Fitting a nanobody to a helical phasin surface

A phasin domain-containing protein from an unclassified Ensifer presents a mixed chemical problem. Its helices expose aromatic and aliphatic side chains among charged ones, so a binder must cover greasy surface without stranding polar groups away from water. Every structure and binding effect described here is a computed estimate that experiments would have to confirm.

The target, possibly one domain of the full protein: MYWAAYSTFLLQETACPELVQKVGARYFTEWKAELLKDAEHDGYSRNQVVSMGTMGFDEMRPKLGDEANRTKFCADAATSQP

The starting nanobody: QVQLVESGGGLVQAGGSLRLSCAASGYISKIKVIGWFRQAPGKEREGVAAMFLVLDTLLYADSVKGRFTISRDKGKNTVYLQMDSLKPEDTATYYCAAAEWRPLRKVKFHWGQGTQVTVSS

In silico complex, binder last:
């Protein structure tokens, strides 16, 4: 499941400009680094997490080309933030 | 607390089908992803299928693409794994898992107890 979180943050960073403005781009860099560190501590390959996370990103990204989908995705992301 | 309960495992002949269910209960409003993992004896646990609950986006392991289908019933908080064209190498304990995450915090996982799937030749 680390790769699913990785995919999600890549999508938020690229598709949700209001969220990026609110939390800053550094936030996504730090979160991805912590995620990969946690995955390695739990015995998962960093390369597999990044590879599968990129596949999840590529699968979902076209759906966010639809404005209604992007709005829903970014609203859900905003409710998940501190 | 989040509770996940799997059901639907069993013994089936190669080429057959099974449908697994995962009932989710408790404080489930923060769950972002739910999916299926499997573990065969002497092997590491591997991801099989997952659903991002936003937009119901589906992902599959290459080894099960075209044979397995993940779906959900929003009204029952239940996720399903339809397994078709089963092979002996699909024999494993199947676990339902859910994940929630928050910024700069560890990803939190919730695991079911597992259900056995045995595929005979």
């Amino acid at each position: 499941m680390y790769w699913a979180a990785y995919s999600t943050f890549l999508l938020q960073e690229t598709a949700c400009p209001e969220l990026v403005q609110k939390v800053g781009a550094r936030y996504f860099t730090e979160w991805k680094a912590e995620l990969l560190k946690d995955a390695e501590h739990d015995g998962y390959s960093r390369n597999q997490v990044v590879s599968m996370g990129t596949m999840g990103f590529d699968e979902m990204r076209p759906k966010l080309g639809d404005e209604a989908n992007r709005t829903k995705f970014c609203a859900d992301a905003a409710t998940s933030q501190p | 607390q989040v509770q996940l309960v799997e059901s639907g495992g069993g013994l089936v002949q190669a080429g057959g089908s099974l449908r697994l269910s995962c009932a989710a209960s408790g404080y489930i409003s923060k769950i972002k992803v739910i999916g299926w993992f499997r573990q065969a004896p002497g092997k590491e646990r591997e991801g099989v299928a997952a659903m991002f609950l936003v937009l119901d986006t589906l992902l599959y392991a290459d080894s099960v693409k075209g044979r397995f289908t993940i779906s959900r019933d929003k009204g029952k908080n239940t996720v399903y794994l339809q397994m078709d064209s089963l092979k002996p190498e699909d024999t494993a304990t199947y676990y339902c898992a859910a994940a929630e995450w928050r910024p700069l915090r560890k990803v939190k996982f919730h695991w079911g107890q597992g259900t056995q799937v045995t595929v005979s030749s």

Residues are numbered sequentially along each chain, not by an antibody scheme. Substitutions are always in the binder, and each mutant is built on and compared with the baseline, the best design so far.

1. W101L+R105W alters CDR3, where Trp101 lies against target Ala4, Ala5, Thr8, Phe9 and Trp31, and Arg105 only grazes Trp31. The prediction flags no likely change in affinity. Leu101 keeps just Ala5 and Thr8, while Trp105 spreads over target Phe9, Tyr27, Glu30, Trp31 and Glu34. Loss and gain may cancel.

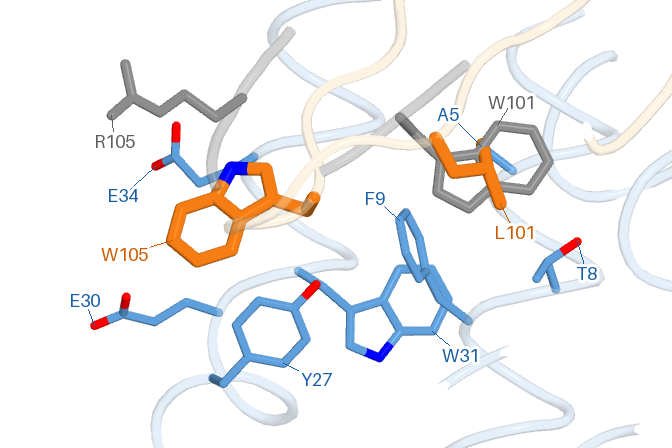
W101L+R105W near target Phe9, Tyr27 and Trp31, with old side chains gray, new ones orange and target residues blue. The close-ups each come from a single predicted structure, whose polar contacts are dashed; the text follows the consensus of the predictions, so the two can differ.

2. R102K+R105Y replaces Arg102, whose backbone hydrogen-bonds to target Trp31, and the lightly engaged Arg105. This mutant is predicted to bind much like the baseline. Lys102 retains the bond, which needs no particular side chain, and Tyr105 reaches the target's terminal Pro82 to little apparent effect.

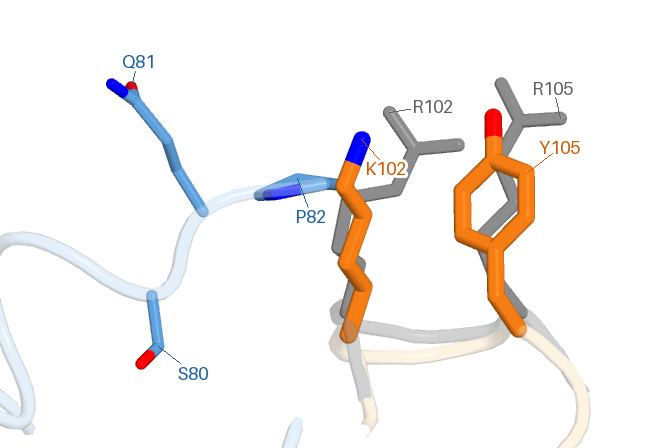
R102K+R105Y near target Ser80, Gln81 and Pro82.

3. V54W+A99I enlarges CDR2 Val54, which touches target Lys72, Phe73 and Asp76, and CDR3 Ala99, which touches Met1. The modelled binder engages the target about as readily as before. Trp54 meets Leu64 and Phe73, and Ile99 adds Ala4 and Ala5. The pose shifts, however, and binder Trp101 loses those same alanines, so the bulk seems only to redistribute contact.

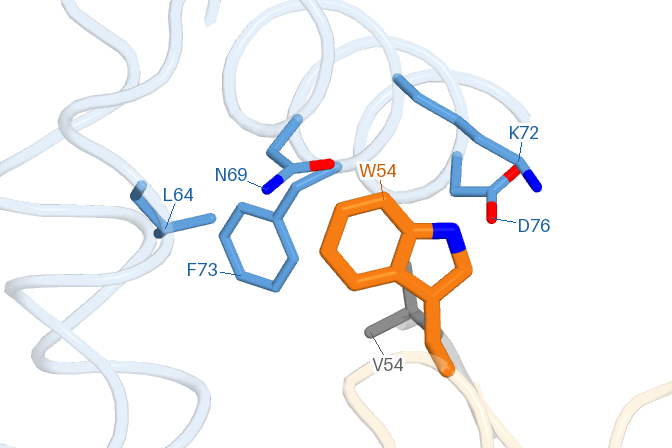
V54W near target Leu64, Lys72, Phe73 and Asp76.

4. L59M+P103L changes CDR2 Leu59, resting on target Trp3, Gly56 and Glu59, and CDR3 Pro103, beside Tyr27, Gln81 and Pro82. Its computed performance is on a par with the baseline. Met59 adds target Met55 and Leu103 keeps only Tyr27, apparently an even trade.

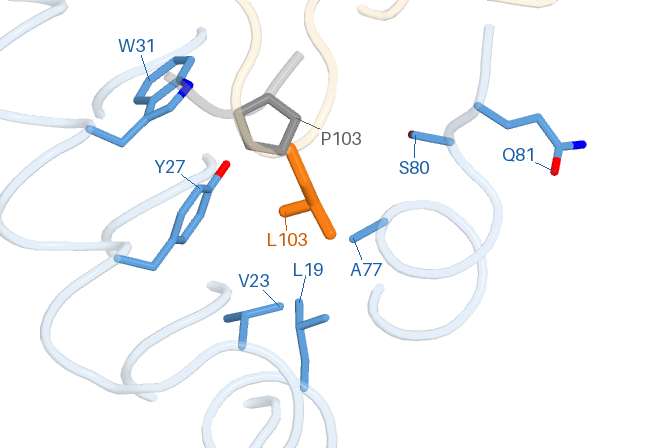
P103L near target Leu19, Val23 and Tyr27.

5. A99V+P103I revisits Ala99, on target Met1, and Pro103, on Tyr27 and the chain's tail. Following these substitutions, the target is expected to be bound better, and both enter the baseline. Val99 stays on Met1, while Ile103 reaches target Leu19 and Val23. This aliphatic patch plausibly suits isoleucine, though neither substitution is tested alone.

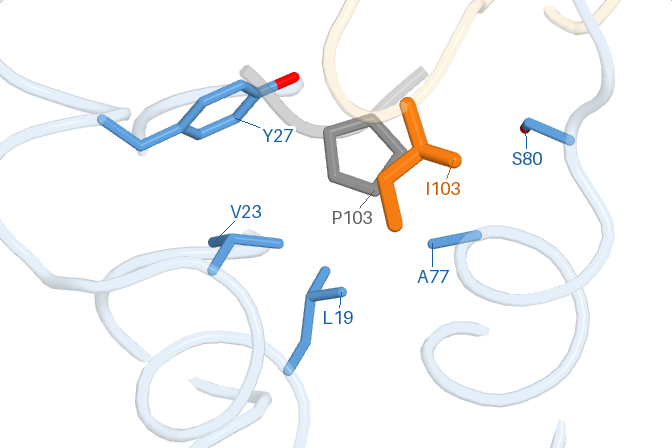
P103I near target Leu19, Val23 and Tyr27, with the old binder laid onto the new pose.

6. F52G+F109R removes two rings: CDR2 Phe52 covers target Ala4, Ser7 and Met60, and CDR3 Phe109 covers Met1, Tyr2, Ala5 and Leu35. The prediction flags a large affinity loss. Gly52 makes no lasting contact, and Arg109 hydrogen-bonds to target Tyr2 and forms a salt bridge with Asp42. These polar links evidently cannot repay the nonpolar packing surrendered.

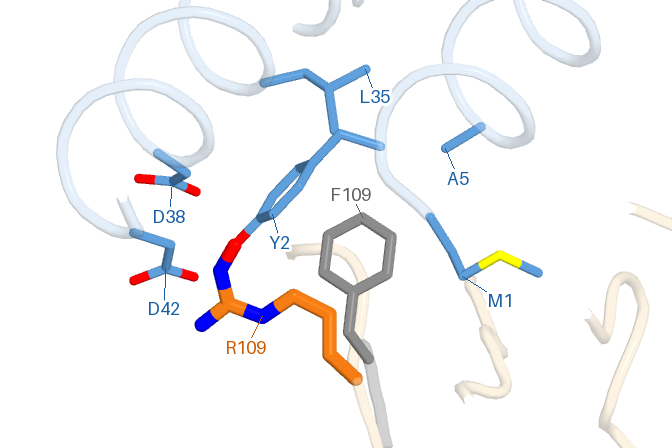
F109R near target Met1, Tyr2, Leu35 and Asp42.

7. V33T+R105E changes CDR1 Val33, against target Met1 and Ala4, and Arg105, now against Pro82. Binding is predicted to be about as tight as the baseline's. Threonine, shaped like valine, keeps the same partners. Glu105 has no stable partner, suggesting that position 105 contributes little.

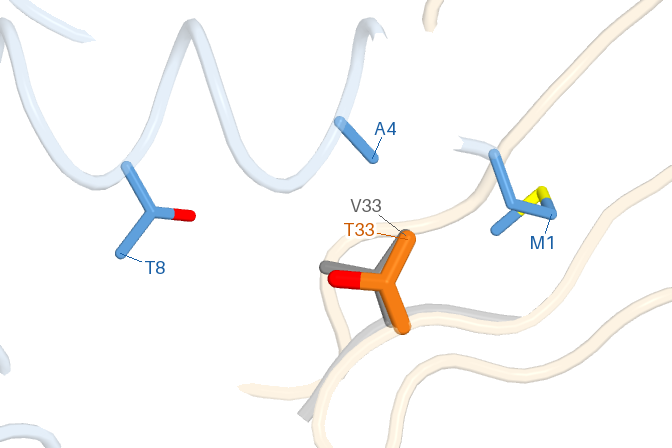
V33T near target Met1, Ala4 and Thr8.

8. F52S+T57V replaces Phe52, on target Ala4, Ser7 and Met60, and CDR2 Thr57, which touches Glu59 and Met60 and hydrogen-bonds to Lys63. The modelled binder now engages the target less readily. Ser52 merely brushes Met60, and Val57 stays against Met60 and Lys63 without the bond. Either could matter, but the missing ring echoes mutant 6.

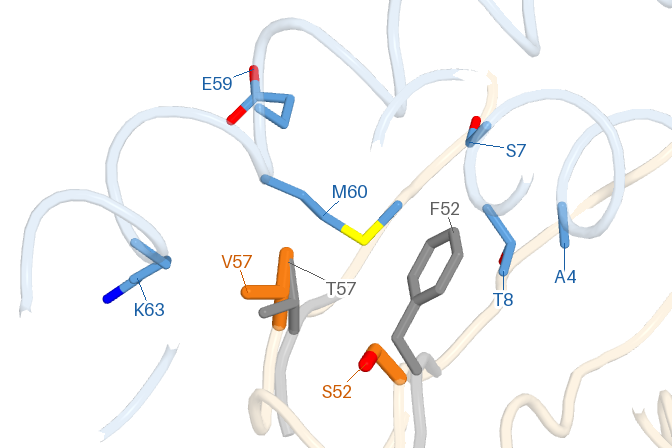
F52S+T57V near target Ala4, Ser7, Met60 and Lys63.

9. L59R+R105K changes Leu59, on target Trp3, Met55 and Gly56, and Arg105, on Pro82. This form is computed to perform worse than the baseline. Arg59 keeps Trp3 and forms a salt bridge with target Glu59 but leaves Met55 and Gly56, while Lys105 skims Trp31. The ion pair may not repay the cost of drawing its charges from water.

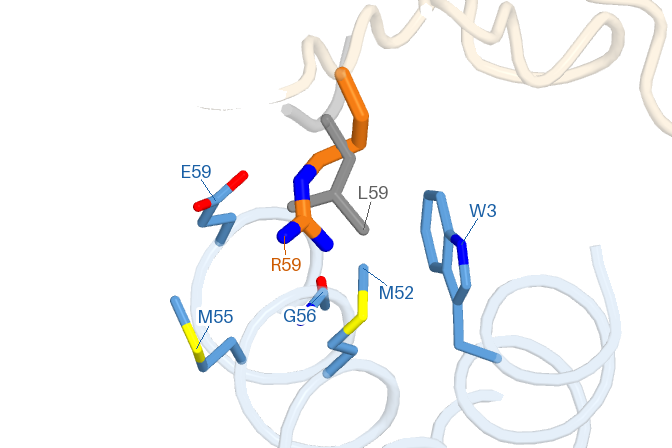
L59R near target Trp3, Met55, Gly56 and Glu59.

10. F52Y+L58Q adds a hydroxyl to Phe52, over target Ala4, Ser7 and Met60, and replaces Leu58, which scarcely reaches Glu59. The target is expected to be bound about as well as by the baseline. Tyr52 stays on Met60 and hydrogen-bonds to Ser7, and Gln58 remains peripheral. Keeping the ring probably preserves the fit.

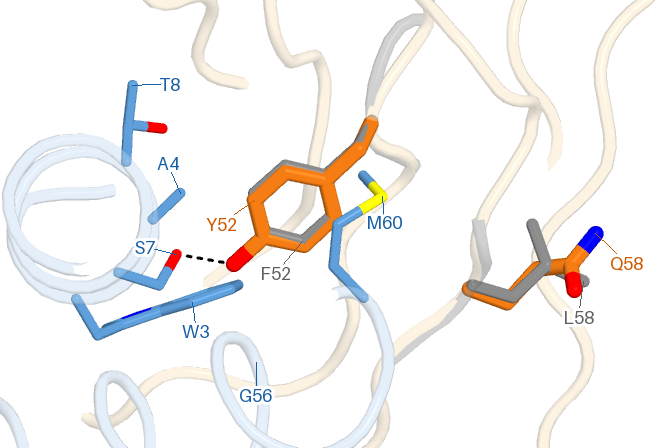
F52Y+L58Q near target Ala4, Ser7 and Met60.

11. R105Q+K106P removes two charges: Arg105 touches target Pro82, and Lys106 lies on Trp31 and forms a salt bridge with Asp38. No real affinity change is predicted. Gln105 grazes Trp31, and Pro106 keeps its contact with that ring without the salt bridge, which therefore seems dispensable.

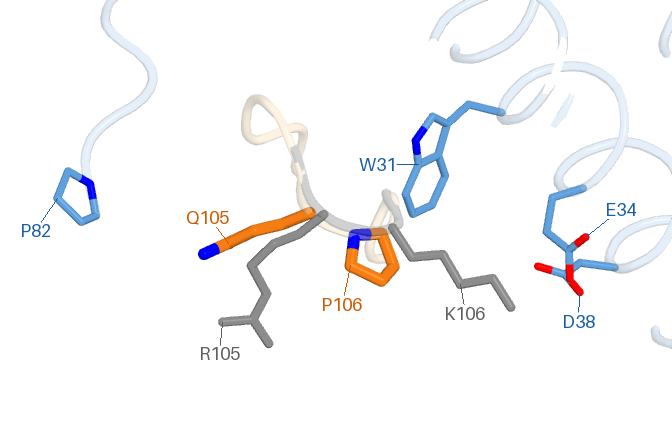
R105Q+K106P near target Trp31, Asp38 and Pro82.

12. T57G+W101M trims Thr57, against target Glu59 and Met60 and bonded to Lys63, and Trp101, now against Ala5, Thr8, Phe9, Gln12 and Ser80. This mutant is predicted to bind more tightly and becomes the baseline. Gly57 hardly touches the target, and Met101 retains Ala5, Thr8 and Phe9. Meanwhile binder Phe37, Leu55 and Val99 gain target Met1, Leu64 and Ala5, respectively, so the smaller pair may let neighbors settle closer.

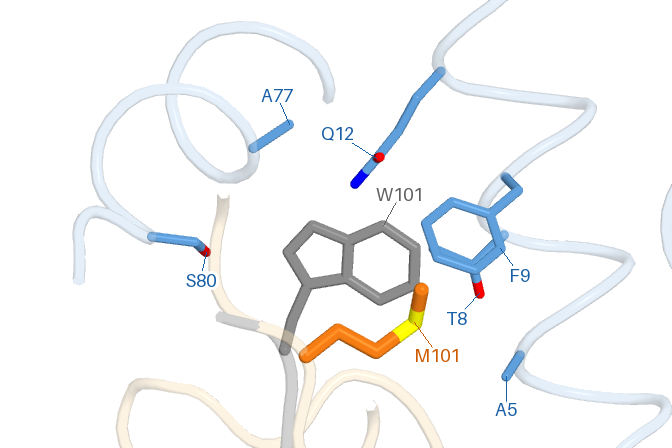
W101M near target Ala5, Thr8, Phe9 and Gln12.

13. L104G+R105Q changes Leu104, which touches target Tyr27 and hydrogen-bonds to it through the backbone, and Arg105, now at the fringe of Trp31. The modelled binder engages the target more readily, and both substitutions are carried forward. Gly104 keeps the bond, Gln105 stays marginal, and binder Ile103 gains contact with Tyr27. Glycine may let the loop adjust, although its effect is not isolated.

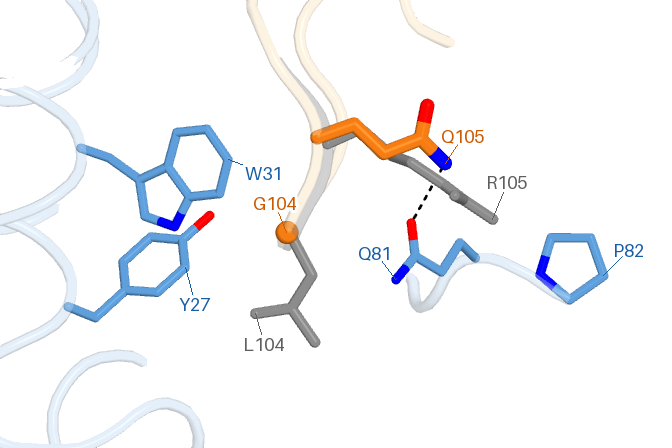
L104G+R105Q near target Tyr27, Trp31 and Gln81.

14. F52M+I103L replaces Phe52, now on target Ser7, Leu11 and Met60, and Ile103, on Tyr27 and Ala78. Computed performance falls below the baseline. Met52 keeps the same partners, whereas Leu103 trades its own for Leu19. The cause could be that displacement or the loss of a flat, rigid ring.

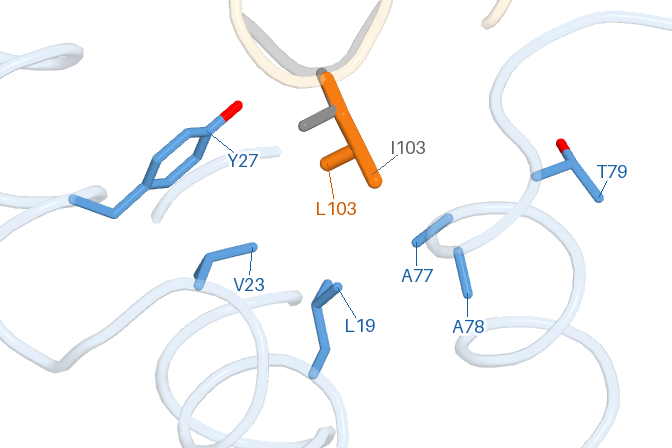
I103L near target Leu19, Tyr27 and Ala78.

15. F52D+R102G replaces Phe52, on target Ser7, Leu11 and Met60, and Arg102, now just brushing Tyr27 and Gln81. The target is expected to be bound far worse. Asp52 retains only Met60, and Gly102 stays peripheral. A carboxylate on largely nonpolar surface is the likelier cause, though glycine could also loosen CDR3.

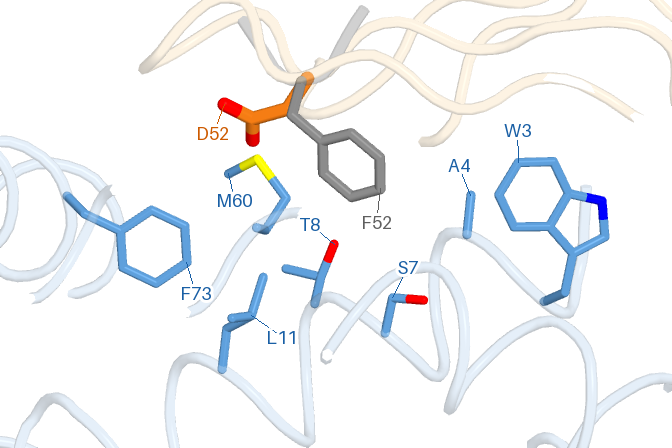
F52D near target Ser7, Leu11 and Met60.

16. K30G+G57S changes CDR1 Lys30, hydrogen-bonded to the backbone of target Thr79, and Gly57, at the edge of Met60 and Lys63. The prediction flags little effect on affinity. Gly30 loses its bond, while Ser57 touches Met60 and bonds to Lys63. These polar contacts may offset each other or simply matter little.

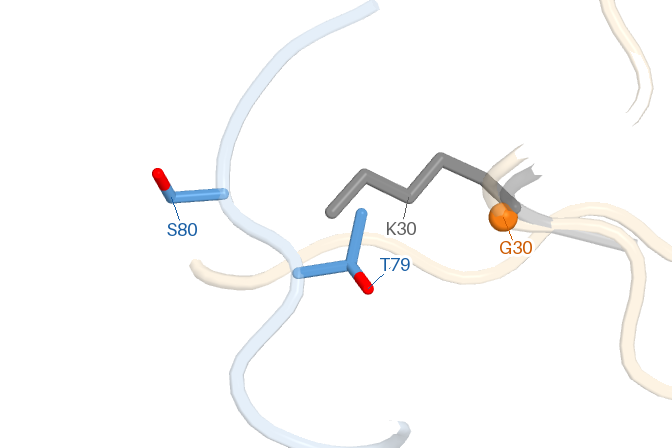
K30G near target Thr79 and Ser80.

17. L59H+Q105V replaces Leu59, on target Trp3, Glu59 and Met60, and Gln105, which skims Trp31 and Gln81. Predicted binding matches the baseline. His59 touches Trp3 and Met55 and hydrogen-bonds to target Glu59, while Val105 stays marginal. Histidine, mostly uncharged, may be easier to accommodate here than arginine.

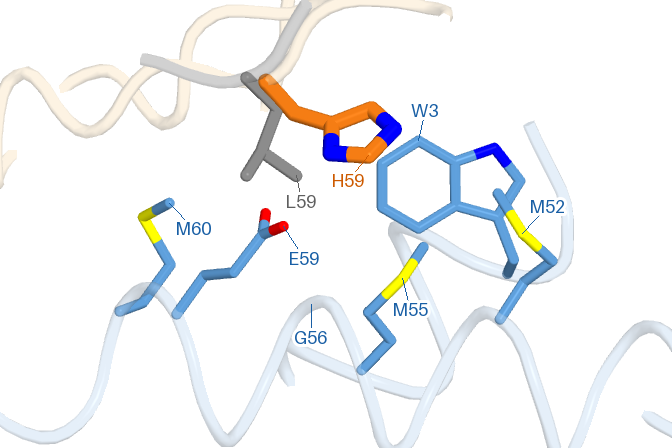
L59H near target Trp3, Met55 and Glu59.

18. L55G+Q105E changes CDR2 Leu55, against target Leu64 and Phe73, and the lightly engaged Gln105. The modelled binder engages the target less readily. Gly55 and Glu105 only graze it, and binder Lys32 and Val54 lose their hold on target Asp76. Since mutant 7 tolerates Glu105, the lost leucine packing is the likelier explanation.

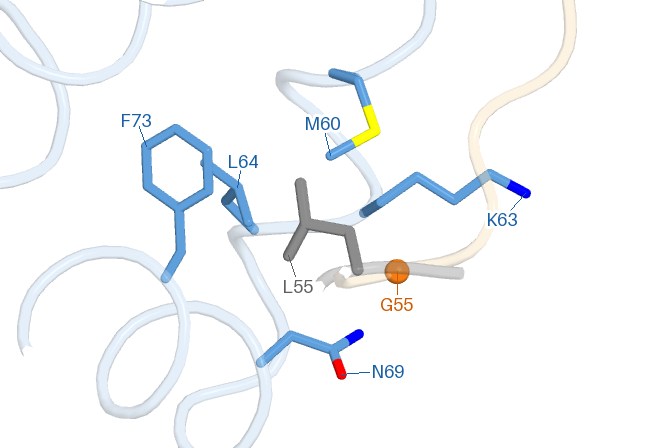
L55G near target Lys63, Leu64, Asn69 and Phe73.

The best design is mutant 13, which carries T57G+A99V+W101M+P103I+L104G+R105Q. It is predicted to bind far better than the start, with a confidently modelled interface.

Its sequence: QVQLVESGGGLVQAGGSLRLSCAASGYISKIKVIGWFRQAPGKEREGVAAMFLVLDGLLYADSVKGRFTISRDKGKNTVYLQMDSLKPEDTATYYCAAVEMRIGQKVKFHWGQGTQVTVSS

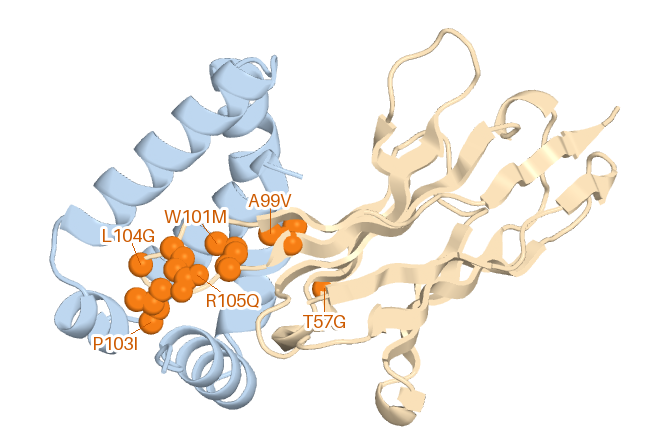
The final complex, with the target pale blue, the binder pale orange and side chains that differ from the start as orange spheres.

The predictions favor well-fitted nonpolar contact. In CDR2, they favor an aromatic ring at position 52 over target Ser7, Leu11 and Met60, leucine at 55 against Leu64 and Phe73, and leucine, methionine or histidine at 59 beside Trp3. In CDR3, they favor Val99 and Met101 along the target's first helix, Ile103 by Tyr27, and Phe109 over Met1 and Tyr2. Glycine suits 104, which bonds through its backbone, and glycine or serine suits 57, while 105 accepts varied chemistry. Binder Lys32 and Val54 hold the target's Lys72 to Asp76 stretch in the final model.

The predictions disfavor small, acidic or flexible replacements for binder Phe52, stripping away Leu55, and trading packing for arginine salt bridges at 59 or 109. Because every mutant pairs substitutions, these individual preferences remain inferences.